A phenylalanine on a surface loop sits at the centre of this site, with a patch of isoleucines to one side and a polar, partly charged rim to the other. The target is the ATPase component of a bacterial ABC-type polar amino acid transport system, and the binder is a three-helix miniprotein of 65 residues. Every structure and binding effect here is computed, not measured.

Target sequence: MSLEANLKVVDLKKKYKDSAAVNGVSFTVHKGDIVSIIGPSGAGKSSLLRNIIQIDKPDSGEVYIDNEPLFSNNLAISKEDFVKRKEKIGMIFQHFNLFHHKTALENIIEAPIIVKKQNKDEAIEEGLKLLDMVGLKDKRDSYPSELSGGQKQRVAIARALAMKPEVLLCDEPTSALDPELIGEVLTVLKGLAEEKMTMIIVSHEISFVRELSTNIAFMDKGKIIAMDNSENFFNNQNNERIKEFLSKIFHN

Starting binder: MTLEEIKDKLEELKDYIYENGLDTPQVLNAIESTEMAIEAFENDSDSKDKLEQAEDALIYLYMLI

The binder lays helix 3 across target Ile55, Phe93 and His95, while helix 2 covers target Phe99. Each mutant is made from, and compared with, the baseline, meaning the best design so far.

S33I replaces a helix 2 serine that only grazes target Phe99. In the complex, it is predicted to be a roughly affinity-neutral change. The isoleucine does rest against Phe99, but the binder shifts and its Ile59 leaves target Arg50, so gain and loss may cancel. Ser33 stays.

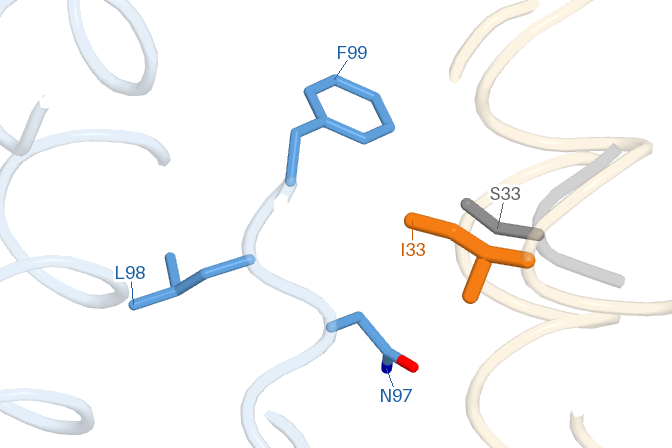
S33I beside target Asn97, Leu98 and Phe99, with the old side chain gray, the new one orange and target residues blue. The close-ups each come from a single predicted structure, whose polar contacts are dashed; the text follows the consensus of the predictions, so the two can differ.

D56H alters a helix 3 aspartate that lies against target Phe93 and His95, hydrogen-bonding to the His95 backbone and, through its own backbone, to Asn97. The computed call on binding is unfavorable. The histidine bonds to target Arg50 and touches Phe93, Gln94 and His95, but the old hydrogen bonds go and binder Tyr60 loses Phe93. The ring probably crowds this loop.

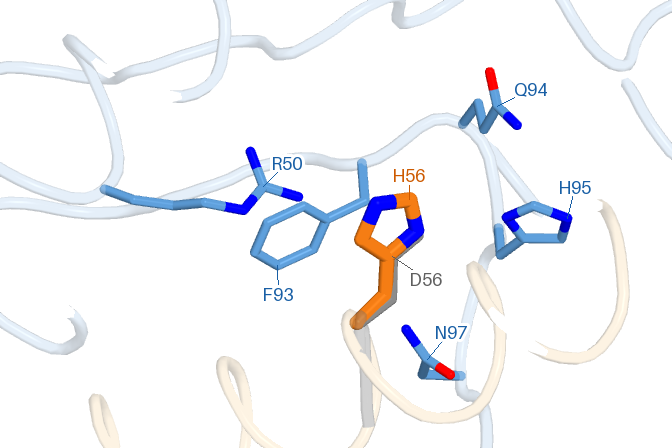
D56H with target Arg50, Phe93, Gln94, His95 and Asn97.

E55Q removes the charge from a helix 3 glutamate that forms a salt bridge with target Arg50. Carrying it, the binder is predicted to bind more strongly, and this becomes the baseline. Gln55 still leans on Arg50, and binder Met1 now joins it. The salt bridge seems dispensable, perhaps because it hardly repays the cost of stripping water from the charges.

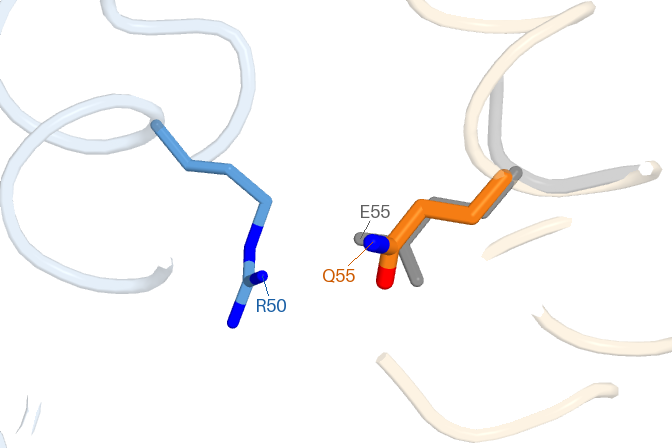
E55Q next to target Arg50.

A57D puts an acid on helix 3 where alanine just brushes target Asn97. Modelled affinity is about unchanged, and Ala57 is kept. The aspartate pairs with target Lys79, but in a different docking arrangement, so the salt bridge is not simply added to the existing interface.

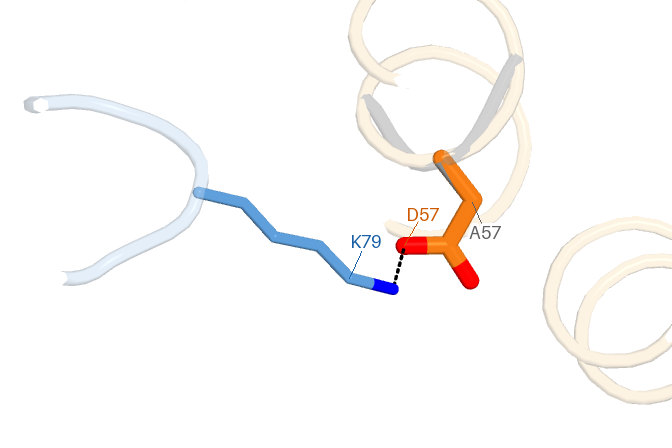
A57D and target Lys79, with the old binder laid onto the new pose.

Y60G strips helix 3 of a ring that contacts target Phe93, Asn97, Phe99 and Arg159. The predicted effect on binding is strongly unfavorable. The binder docks differently, with the glycine scarcely reaching target Val83. Losing so much packing surface is a likely cause, and glycine may also loosen the helix.

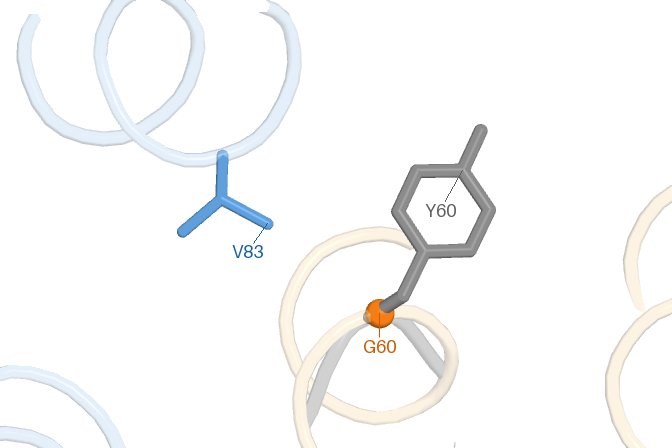
Y60G and target Val83, with the old binder superposed on the new pose.

Y62M exchanges a helix 3 tyrosine that nestles against target Ile53, Gln54, Ile55 and Lys86 and hydrogen-bonds to the backbones of Ile53 and Gln54. The modelled interaction is weaker than the baseline's. The binder reorients, taking the methionine to target Ala111, Ile114 and Val115, which suggests that a flexible chain cannot stand in for the flat ring.

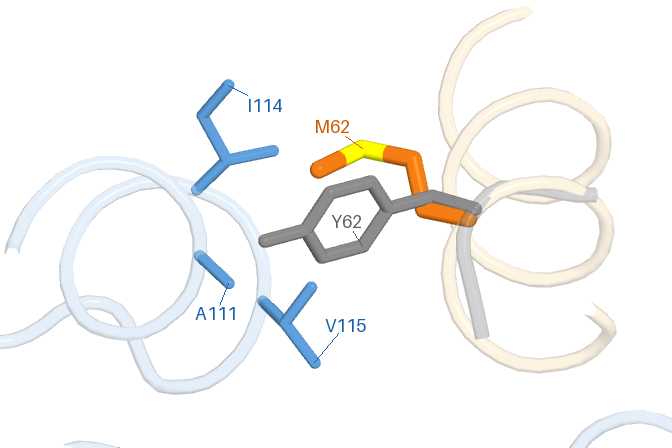
Y62M with target Ala111, Ile114 and Val115, the old binder overlaid on the new pose.

M63Q changes the next residue, a methionine lodged among target Ile53, Lys86 and Ile89. It is predicted to reduce affinity sharply. Glutamine finds a hydrogen bond to the Ile89 backbone but gives up the packing. The side chains are similar in length, so the trouble is probably a polar amide in a greasy recess.

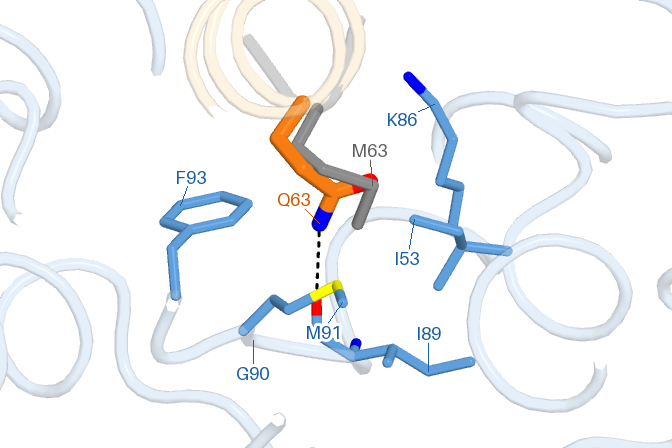
M63Q among target Ile53, Lys86, Ile89, Gly90, Met91 and Phe93.

Y62F deletes the hydroxyl through which binder Tyr62 bonds to the target backbone at Ile53 and Gln54. The computed verdict is about neutral, and tyrosine stays. Phenylalanine keeps the same neighbours and the main-chain bond to target Lys86, and also reaches Phe82. The ring, then, appears to matter more than the hydroxyl.

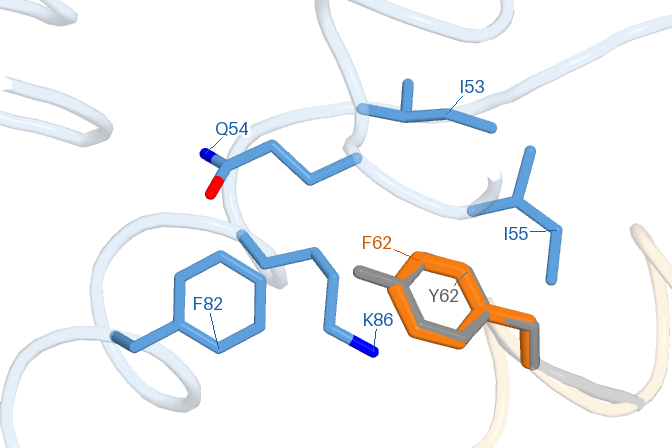
Y62F against target Ile53, Gln54, Ile55, Phe82 and Lys86.

E52K reverses the charge of a helix 3 glutamate that hydrogen-bonds to target Gln94. With it, the binder is expected to hold the target more tightly, and it joins E55Q in the baseline. The lysine lies along target His95 and forms a salt bridge with Asp171, a plausible reason to prefer a positive charge here. Binder Asp49 and Asp56 also gain hydrogen bonds to target His95 and Gln94 respectively, and binder Met63 reaches target Met91.

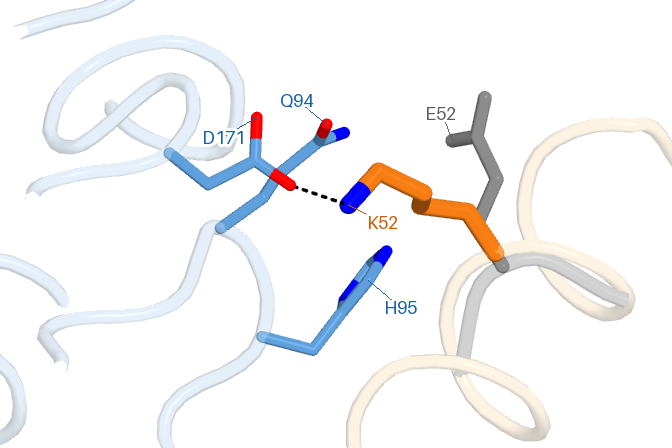
E52K with target Gln94, His95 and Asp171.

I59F enlarges a helix 3 isoleucine seated among target Arg50, Ile55, Met91 and Phe93. This is a strongly affinity-reducing substitution in the prediction. The binder shifts, the phenylalanine meets target Ile114 instead, and binder Met1, Lys9 and Thr24 lose their respective contacts with target Arg50, Ile55 and Ile114. The original seat is presumably too tight for the ring.

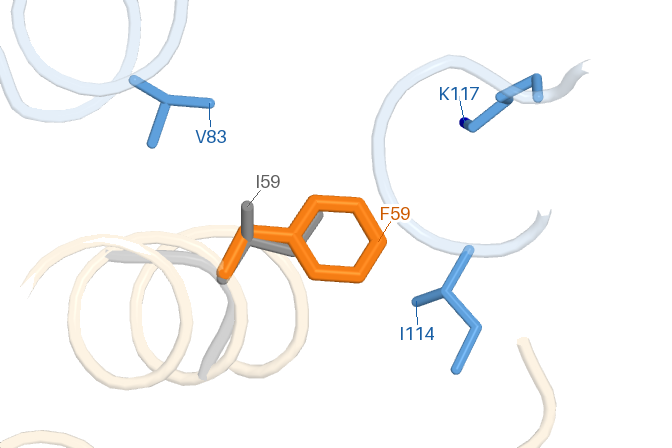
I59F with target Val83, Ile114 and Lys117, the old binder laid onto the new pose.

D56E lengthens the binder aspartate that now bonds to target Gln94, His95 and Asn97 while sitting near the like charge of Asp171. The predicted effect on binding is about neutral, so the baseline stands. Yet the binder docks differently and the glutamate has no stable partner. The contacts do not explain why this costs so little.

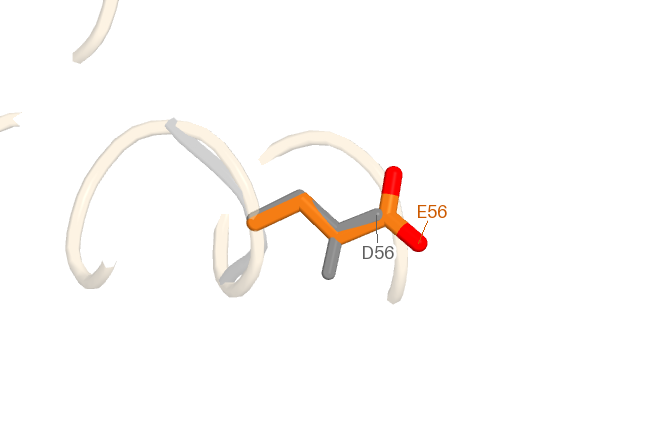
D56E, with the old binder overlaid on the new pose and no target residue near enough to draw.

A57Y places a large ring where the binder's alanine lightly touches target Asn97. The resulting interaction is computed to be weaker than the baseline's. The tyrosine rests on target Lys79 in another binding mode. Since aspartate also moves the binder, a small residue may best suit the original arrangement, though the contacts leave unclear why only tyrosine loses ground.

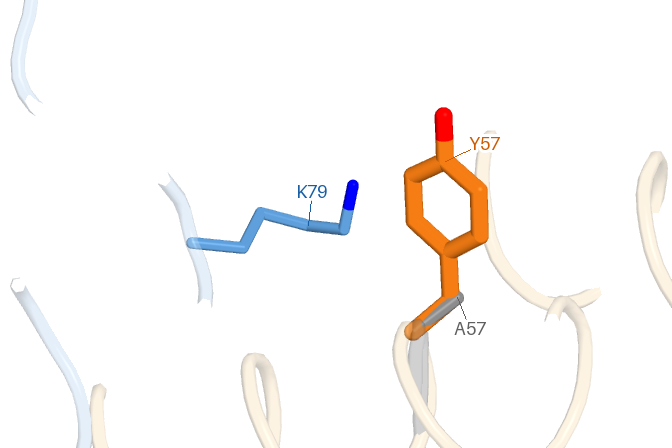
A57Y and target Lys79, with the old binder superposed on the new pose.

Y62Q substitutes an amide for the binder ring that covers target Ile53, Gln54, Ile55 and Lys86. Predicted affinity falls steeply. The binder cannot be placed reliably, so there are no new contacts to interpret. Still, the series makes chemical sense: another aromatic ring holds level, a flexible hydrophobe does worse, and a polar chain does much worse.

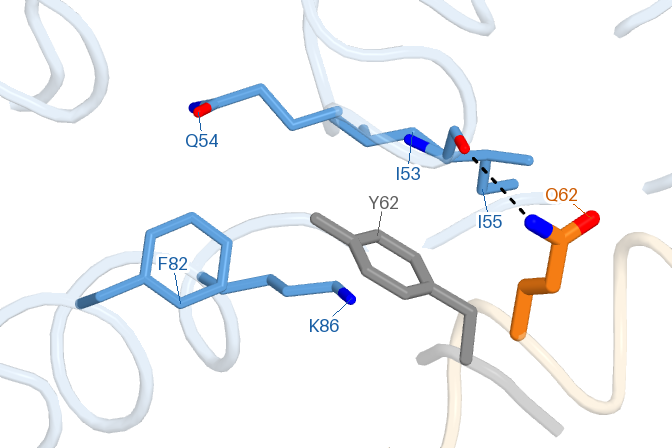
Y62Q with target Ile53, Gln54, Ile55, Phe82 and Lys86.

I65D makes an acid of the binder's C-terminal isoleucine, which only skims target Val83 and Lys86. The computed call is strongly unfavorable. The aspartate forms a salt bridge with target Lys79, which binder Tyr16 now touches too, but binder Met63 loses target Met91 and binder Asp49 loses its backbone bond to target His95. The new pairing may tug helix 3 away from better contacts.

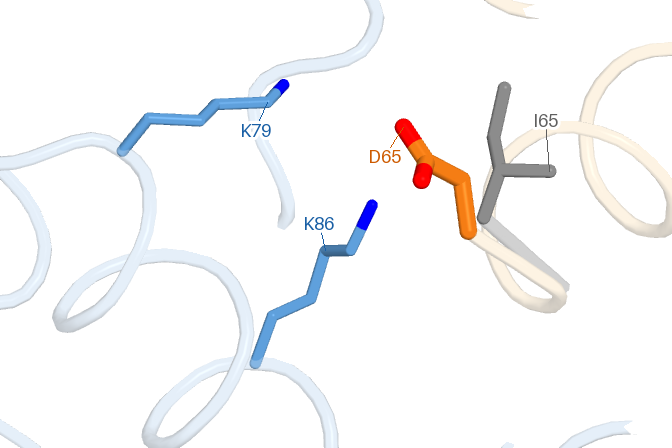
I65D near target Lys79 and Lys86.

D56A removes the binder carboxylate that bonds to the backbones of target Gln94 and His95, close to Asp171. The modelled interaction roughly matches the baseline's, and Asp56 remains. As with glutamate, the binder docks differently and this residue makes no lasting contact. Aspartate may therefore help define the orientation while adding little net predicted affinity, its hydrogen bonds perhaps offset by repulsion from Asp171.

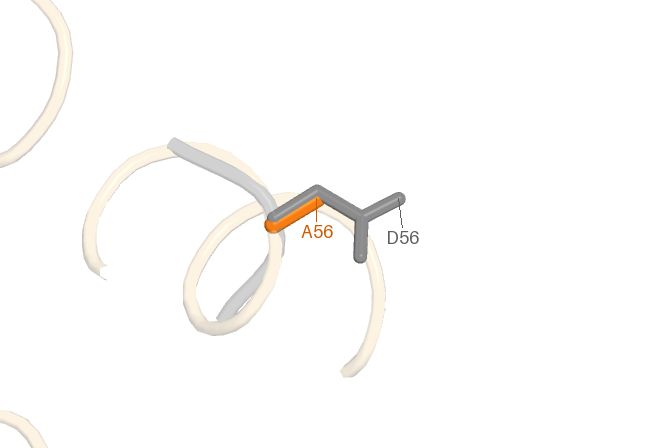
D56A, with the old binder laid onto the new pose and no target residue within drawing range.

Q26L replaces a helix 2 glutamine lying against target Phe99, Glu110 and Ala111. It is predicted to enhance affinity and is carried forward. Leucine keeps those neighbours and adds target Ile114, although binder Tyr60 slips off target Asn97. This largely nonpolar patch probably suits a hydrocarbon better than an amide.

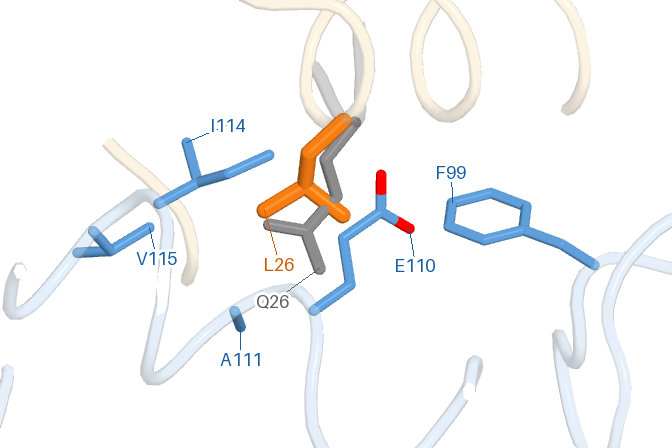
Q26L with target Phe99, Glu110, Ala111, Ile114 and Val115.

The best design overall combines Q26L, E52K and E55Q. It ranks far above the start, and its interface is predicted with confidence.

Final binder: MTLEEIKDKLEELKDYIYENGLDTPLVLNAIESTEMAIEAFENDSDSKDKLKQAQDALIYLYMLI

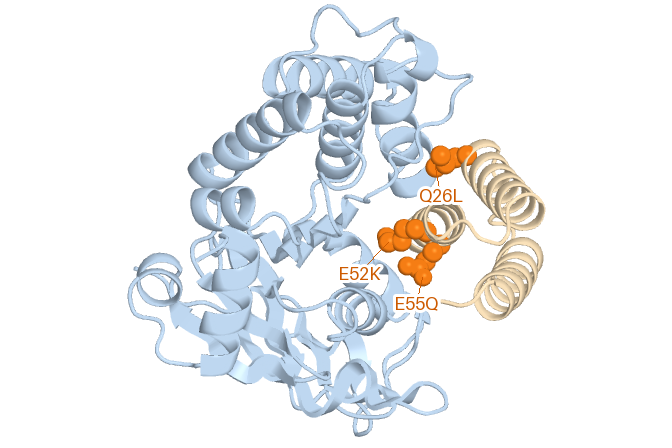
The whole final complex, with the target pale blue, the binder pale orange and side chains that differ from the start as orange spheres.

The predictions favor a binder anchored by a hydrophobic face on helix 3: a compact isoleucine at 59 between target Ile55 and Phe93, tyrosine at 60 against Phe93 and Arg159, an aromatic ring at 62 over Ile53 to Ile55, and methionine at 63 beside Ile89 and Met91. Around that core they prefer leucine at binder position 26 for the target's Phe99 and Ile114 patch, lysine at 52 facing target Asp171, and neutral glutamine at 55 beside target Arg50. Binder Asp56 and Ala57 preserve the modelled orientation, though some replacements rank about as well. The things to avoid are rings at 56, 57 or 59, loss of the side chain at 60, polar amides at 62 or 63, and an acid at 65, even where the substitution offers a new hydrogen bond or salt bridge.